# Designing a helical minibinder against PtsN

The surface covered by this binder ran along a helix near the C-terminus of PtsN, the PTS IIA-like nitrogen-regulatory protein from Desulfurella, and extended over neighboring helix, strand and loop segments. It mixed hydrophobic side chains with small polar residues and several lysines.

The target sequence, possibly one domain of the protein: MNFKDLINQIKDVDVNVVANDKYDLFQKISQSVALKVNVDSSIIYDLLKERELLGSTAIGNGFALPHLKLKDVKSYIGVFVLKAPIDFDSIDDITVSVIFVVLSPSDKPSLQLKTLTFLAKILKKSNVEHFLNKSPQEIKDYLKTLEEDE

The starting design, a 63-residue minibinder with two helices: MRREEEEELEEELEELLERLAEVYIIVSRRLKKSGDEEEREKVIDLIEQKFFIVIREYVRADN

Predicted structure:
Amino acid sequence: MNFKDLINQIKDVDVNVVANDKYDLFQKISQSVALKVNVDSSIIYDLLKERELLGSTAIGNGFALPHLKLKDVKSYIGVFVLKAPIDFDSIDDITVSVIFVVLSPSDKPSLQLKTLTFLAKILKKSNVEHFLNKSPQEIKDYLKTLEEDE
Amino acid sequence: MRREEEEELEEELEELLERLAEVYIIVSRRLKKSGDEEEREKVIDLIEQKFFIVIREYVRADN
Repeated sequence: MNFKDLINQIKDVDVNVVANDKYDLFQKISQSVALKVNVDSSIIYDLLKERELLGSTAIGNGFALPHLKLKDVKSYIGVFVLKAPIDFDSIDDITVSVIFVVLSPSDKPSLQLKTLTFLAKILKKSNVEHFLNKSPQEIKDYLKTLEEDE
Repeated sequence: MRREEEEELEEELEELLERLAEVYIIVSRRLKKSGDEEEREKVIDLIEQKFFIVIREYVRADN
């Protein structure tokens, strides 16, 4: 995974997102993803919920990586920055403020794993403060600096 | 020192993630040949869940 591949996959950067809890957030995320991948939002919500029930997708330090696979879709990454952090059942007990939603085509078996690994490498060098009170363009510019250090 | 230990840990975790991705591909191919799509999906989900545990440990190792 390189910078061009990451940038090509980021289809949404939404800031100041308001959600009451994890599943309220998934409803809002599903509506945004649905517009970009042309799939019914209820399908996206169900898949996000099913994955989360297997164990939290929070990775620590205020970040989460909810993810799903679908047939006949192009890759999608959405960055969602919460106005107020929410409980995500994170193992580090830190509430989540920044969510990277990863949707991968189901016919490419390693693509999702490689995308999640690449994001983990980038986010390990970061913290949520670089995302809070920022515009979508500022967030994209910041992510570009992290990839260049890779 | 931070730089040397972080680089070694990052390399080990990247190798582990690559090995898990290879297992995922092999298992996915074998279960696809069996034709049981539901069983294949369940096994793949379990592998991804284990893979995600490795990712979380990778992020936490520096904190």

All structures and effects described here were predicted by computation and judged at the interface, with nothing measured. The starting design could not be placed on the target with confidence. Each trial was made on the best design so far, called the working design, and compared with it.

## 1. L9R

L9R scored about level with the starting design. The arginine, early in the binder's first helix, found no consistent partner on the target, and the change was not kept.

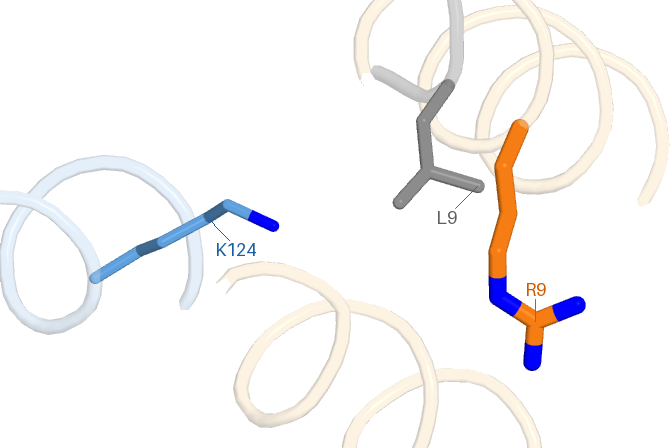
L9R near target K124, with the old side chain in gray, the new one in orange and the target in blue. Throughout, dashed lines are the polar contacts of just the one model drawn; the discussion ignores those that don't recur across predictions.

## 2. Y58R

Y58R, late in the second helix, was computed to be unfavorable. Neither version had a reliable placement, so no contact could explain the cost of trading an aromatic ring for a positive charge. The tyrosine stayed.

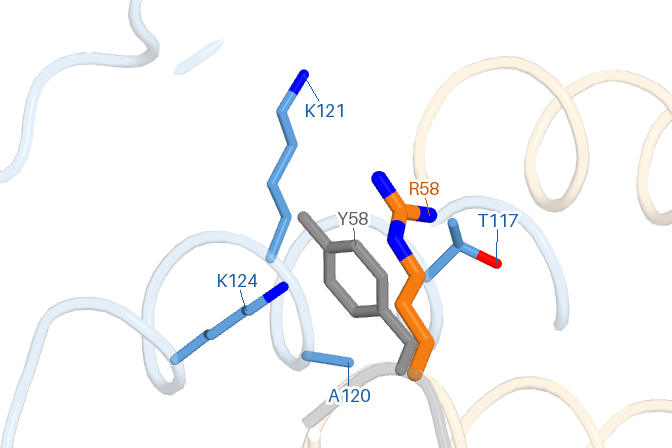
Y58R with target T117, A120, K121 and K124.

## 3. L9F

L9F made no appreciable predicted difference. The binder's placement remained uncertain, and since neither a charged nor an aromatic replacement had helped, L9 was retained.

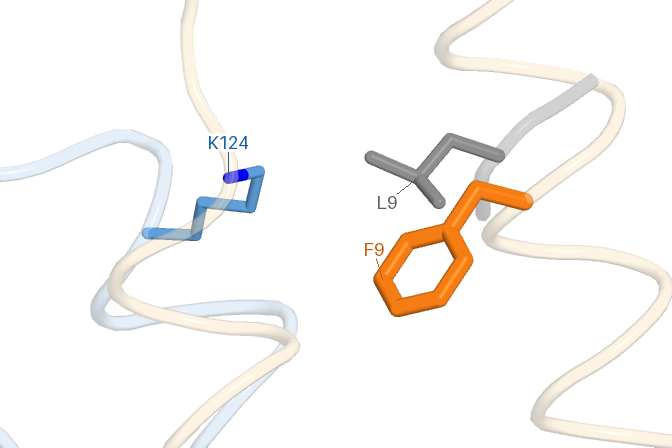
L9F with target K124.

## 4. A21E

A21E was a predicted gain. The binder now took up a defined position, with the new glutamate in its first helix lying against target K114. A longer, acidic side chain plausibly suited this lysine's surroundings better than alanine, although no salt bridge was seen. E21 entered the working design.

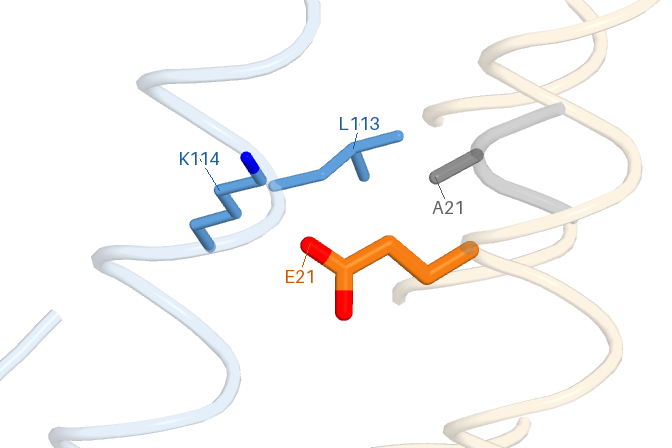
A21E with target L113 and K114.

## 5. E48L/D62L

E48L/D62L scored below the working design. In the second helix, E48 had paired with target K69 and rested against target L113; leucine kept only the latter contact. In the binder's tail, L62 reached target K124, where aspartate had had no regular partner. Losing the charge pair may have outweighed the added contact, but the two changes were not separated. Both were dropped.

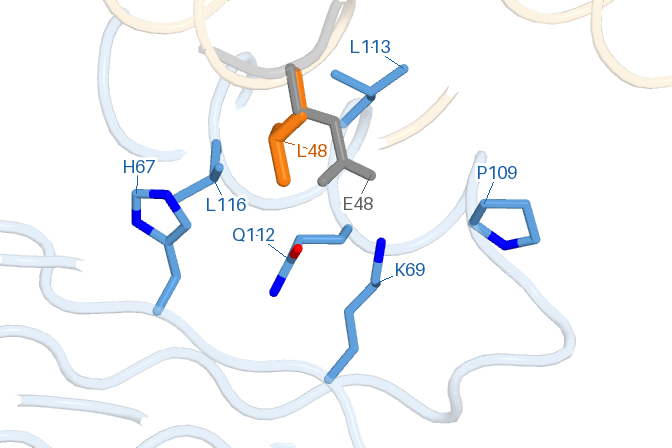
E48L with target H67, K69, P109, Q112, L113 and L116.

## 6. R56K

R56K was computed to be favorable. Like arginine, this second-helix lysine lay against target I59, but it also hydrogen-bonded to the backbone of target S56. Its shorter side chain may have placed the positive charge better along that loop. Binder Y24 lost contact with target L113, yet the net gain carried K56 forward.

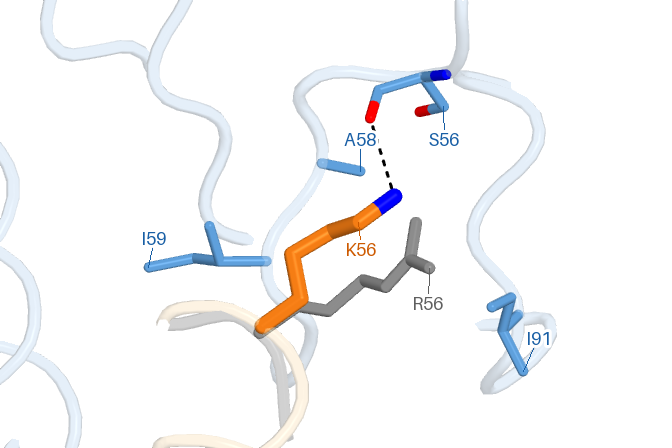
Binder R56K with target S56, A58, I59 and I91.

## 7. E14D/F51M

E14D/F51M left the predicted standing essentially unchanged. In the first helix, aspartate preserved the salt bridge to target K121, and in the second, methionine took over phenylalanine's contact with target L113. Binder L13, Y24 and I55 picked up contacts with target K121, L113 and T117, respectively, without a net benefit. Each replacement seemed to repeat its predecessor's role, and neither was adopted.

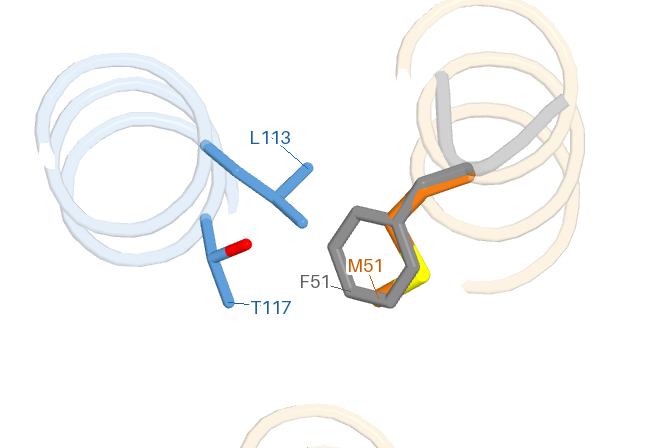
Binder F51M with target L113 and T117.

## 8. F51H

F51H produced a large predicted gain. Histidine kept a ring against target L113 and added a hydrogen bond to target T117, which phenylalanine could not provide. Binder E21 also acquired contact with L113 and its own hydrogen bond to T117, while binder E10 formed a salt bridge with target K124.

Binder L13 and L17 lost contacts with target T117 and L113, respectively, and the salt bridge from binder D45 to target K69 disappeared. The likely lesson was that a threonine beside a leucine rewarded partners able both to pack and to hydrogen-bond. H51 joined the working design.

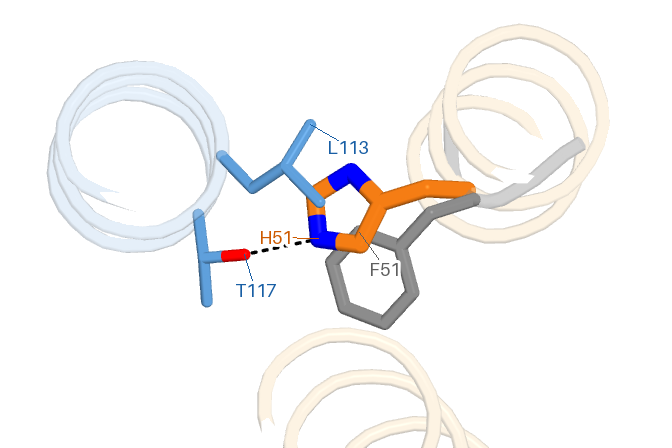
Binder F51H with target L113 and T117.

## 9. Y24A/S28N

Y24A/S28N scored above the working design. In the first helix, Y24 had hydrogen-bonded to target K69 and covered target P109, S110 and L113, whereas alanine only grazed P109 and L113. N28 maintained the serine's contact with P109.

The second helix gained contacts: binder I44 met target P109, D45 recovered its salt bridge to target K69, and E48 settled against that lysine. Removing the bulky ring may have made room for this, though neither change was tested alone. Both were kept.

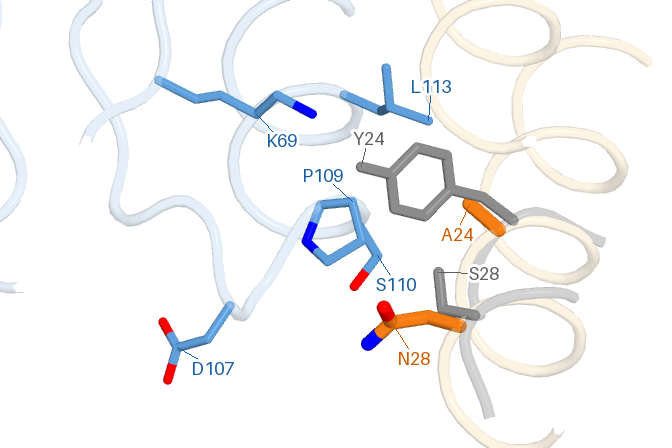
Y24A/S28N with target K69, D107, P109, S110 and L113.

## 10. I47N

I47N caused a large predicted loss. The second-helix isoleucine had only brushed target L113, yet with asparagine the binder no longer had a dependable placement. So small a contact did not explain the result. Isoleucine may have supported the binder's own hydrophobic core, which a polar residue with poor helix propensity could disturb. I47 remained.

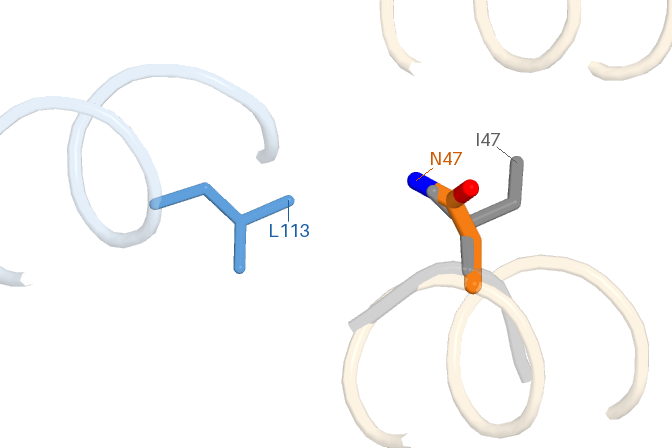
I47N with target L113.

## 11. H51V

H51V scored far below the working design. Valine still touched target L113 but could not hydrogen-bond to target T117, and binder E21 lost its contacts with both. Phenylalanine, methionine and valine had all reached L113, so histidine's advantage probably lay in its polar bond and its support of the E21 contacts. H51 was retained.

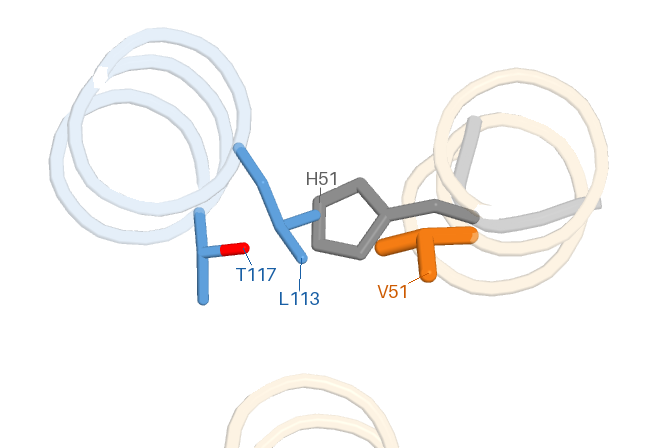
Binder H51V with target L113 and T117.

## 12. I55Q

I55Q was computed to be strongly unfavorable. From the second helix, isoleucine had packed against target L116, T117 and A120. Glutamine kept L116 and A120 but lost T117, and a new contact between binder K56 and target I91 did not compensate. An amide was probably ill suited to this largely nonpolar patch. The isoleucine stayed.

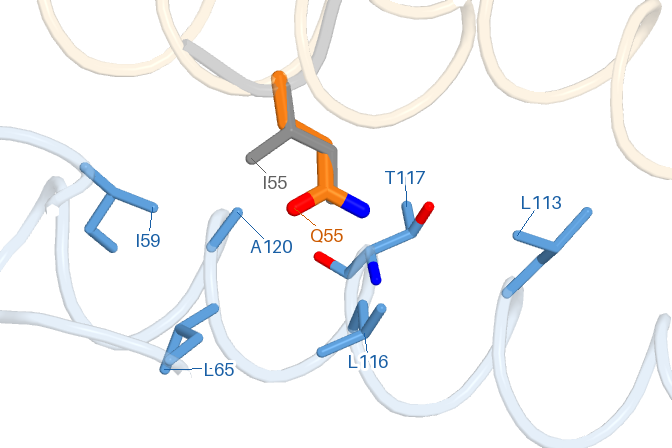
I55Q with target I59, L65, L113, L116, T117 and A120.

## 13. E21D/F52I

E21D/F52I brought a steep predicted loss. The shorter aspartate still touched target K114 but gave up target L113 and the hydrogen bond to T117. In the second helix, F52 had packed against target T57, I59, L65 and H67, while isoleucine only skimmed target R51, I59 and H67.

Binder H51 gained a hydrogen bond to the backbone of target L113 and binder I55 reached target I59, but binder V59 left target A120. Lost reach at either changed position could have been responsible, and the pair was discarded.

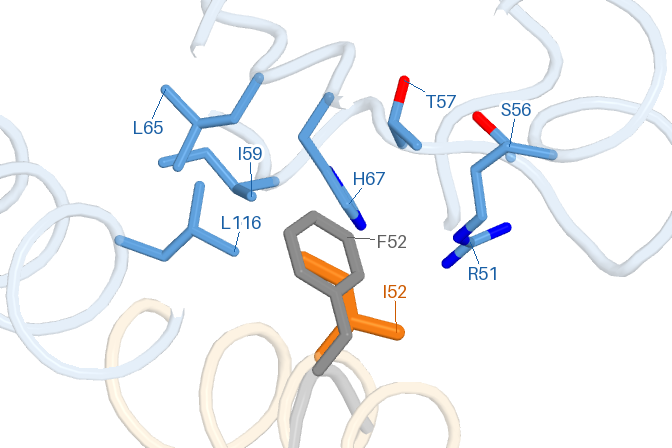
F52I with target R51, S56, T57, I59, L65, H67 and L116.

## 14. R60F

R60F was computed to be roughly neutral. At the end of the second helix, phenylalanine preserved the contact with target I91 and added target D92, while binder D45 lost its salt bridge to target K69. This edge of the site appeared to accept either a long charged side chain or a ring. R60 was left in place.

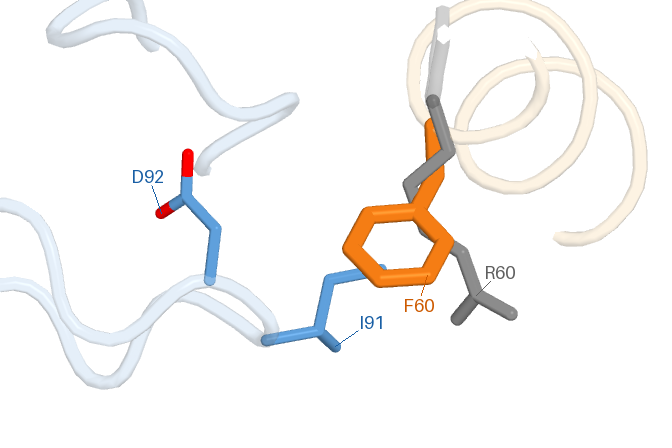
R60F with target I91 and D92.

## 15. E10T

E10T scored on a par with the working design. The first-helix glutamate had lain against target K124 and formed a salt bridge, whereas threonine hardly reached it. That charge pair apparently contributed little, perhaps because it was exposed to solvent. The change was not carried forward.

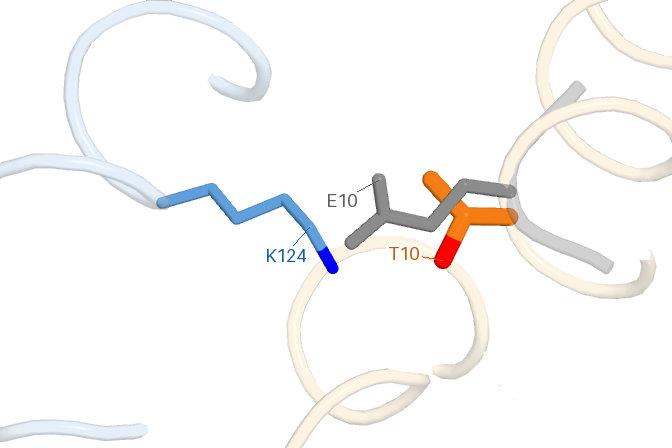
E10T with target K124.

## 16. F52M/A61V

F52M/A61V was a predicted gain. Methionine replaced the ring's firm packing with light contacts to target R51, S56, T57, I59, H67 and L116. In the tail, V61 made a backbone hydrogen bond to target K124, which alanine had only grazed.

Binder A24 met target S110, N28 hydrogen-bonded to the backbone of target D107, and E48 shifted from target K69 to target R51, losing its K69 salt bridge. Binder V59 lost target A120. Flexible methionine may have allowed the binder to reseat, or valine may have positioned the tail better; the trial could not tell which. Both changes were adopted, showing that a ring at position 52 was not required.

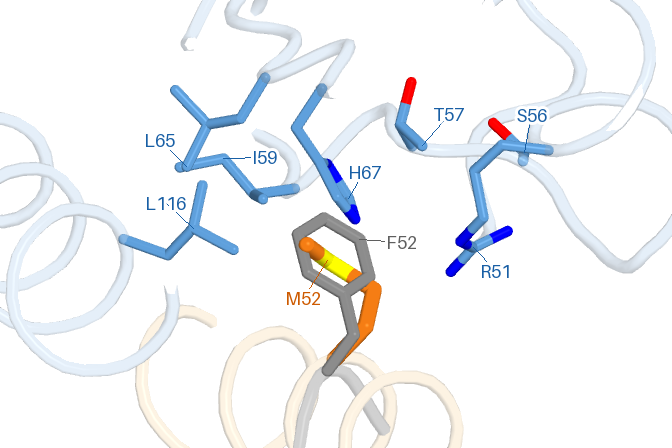
F52M with target R51, S56, T57, I59, L65, H67 and L116.

## 17. I25A

I25A gave neither a predicted gain nor a loss. Alanine weakened this first-helix contact with target S110. Binder E21 gained a backbone hydrogen bond to that serine, while binder A24 lost contact with it and K56 left target I91. Bulk at position 25 seemed optional, and the working design kept I25.

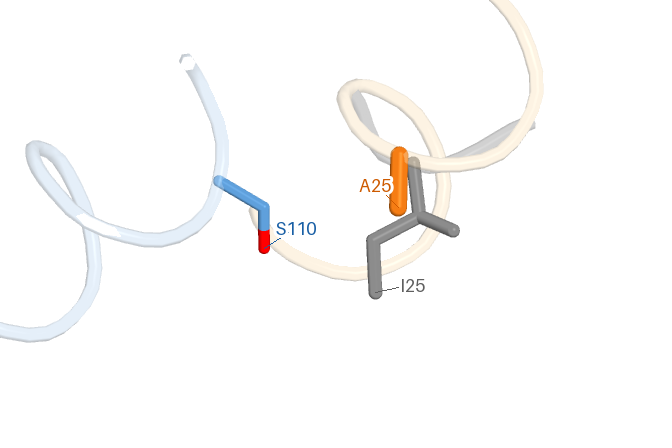
I25A with target S110.

## 18. Q49L/D62P

Q49L/D62P was computed to be highly unfavorable, and the binder could no longer be placed reliably. In the second helix, Q49 had rested against target L54, while D62 in the tail had had no lasting target contact. These contacts did not explain the loss, although proline might have constrained the backbone beside V61. Neither change could be blamed individually, and both were rejected.

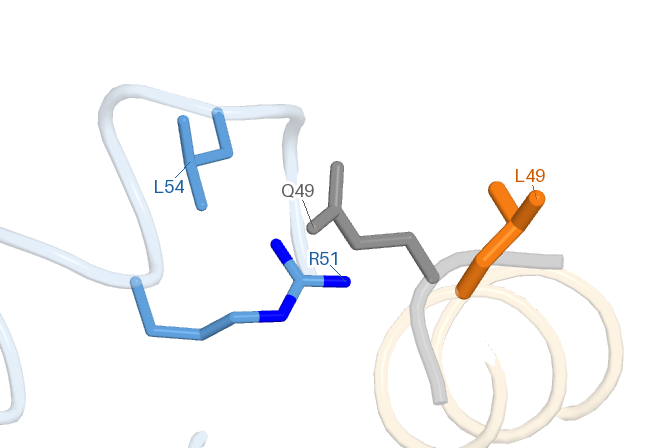
Q49L with target R51 and L54, the variant laid onto the earlier design's pose.

## The best design and what PtsN asked of it

The best design came from trial 16 and carried A21E, Y24A, S28N, F51H, F52M, R56K and A61V. It scored far above the start and had a confidently predicted interface.

Its sequence: MRREEEEELEEELEELLERLEEVAIIVNRRLKKSGDEEEREKVIDLIEQKHMIVIKEYVRVDN

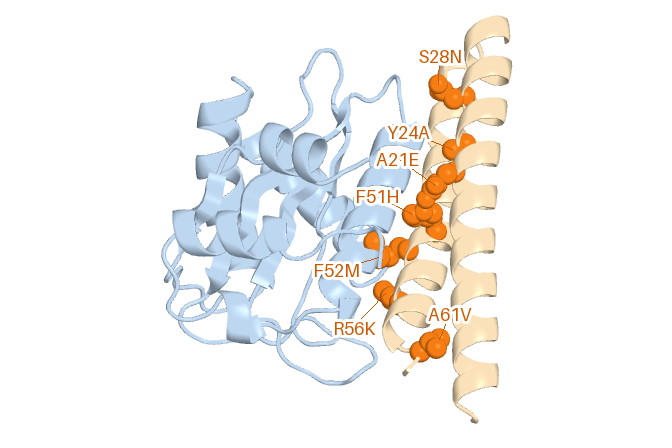
The final complex, with the target in pale blue, the binder in pale orange and side chains that differ from the start as orange spheres.

The predictions favored a central pairing of binder H51 and E21, each packing against target L113 and hydrogen-bonding to target T117, with E21 also touching K114. Beside them, binder position 55 favored a hydrophobic side chain against target I59, L116 and A120. Lysine was preferred to arginine at binder position 56, where it reached the backbone of target S56.

Around this center, binder E48 engaged target R51, H67 and L113, D45 paired with target K69, and Y58 lay against target K121 and K124. Small A24 with polar N28 suited the target's D107 to S110 stretch, and M52 with V61 was also favored, though each was supported only as a pair. Binder positions 10, 25 and 60 tolerated the replacements tried, even when a salt bridge was lost.

The predictions argued against purely hydrophobic residues at binder position 51, polar amides in place of I47 or I55, and the combinations E21D/F52I, E48L/D62L and Q49L/D62P. Above all, they favored hydrogen-bonding partners for target T117 with hydrophobic packing close by.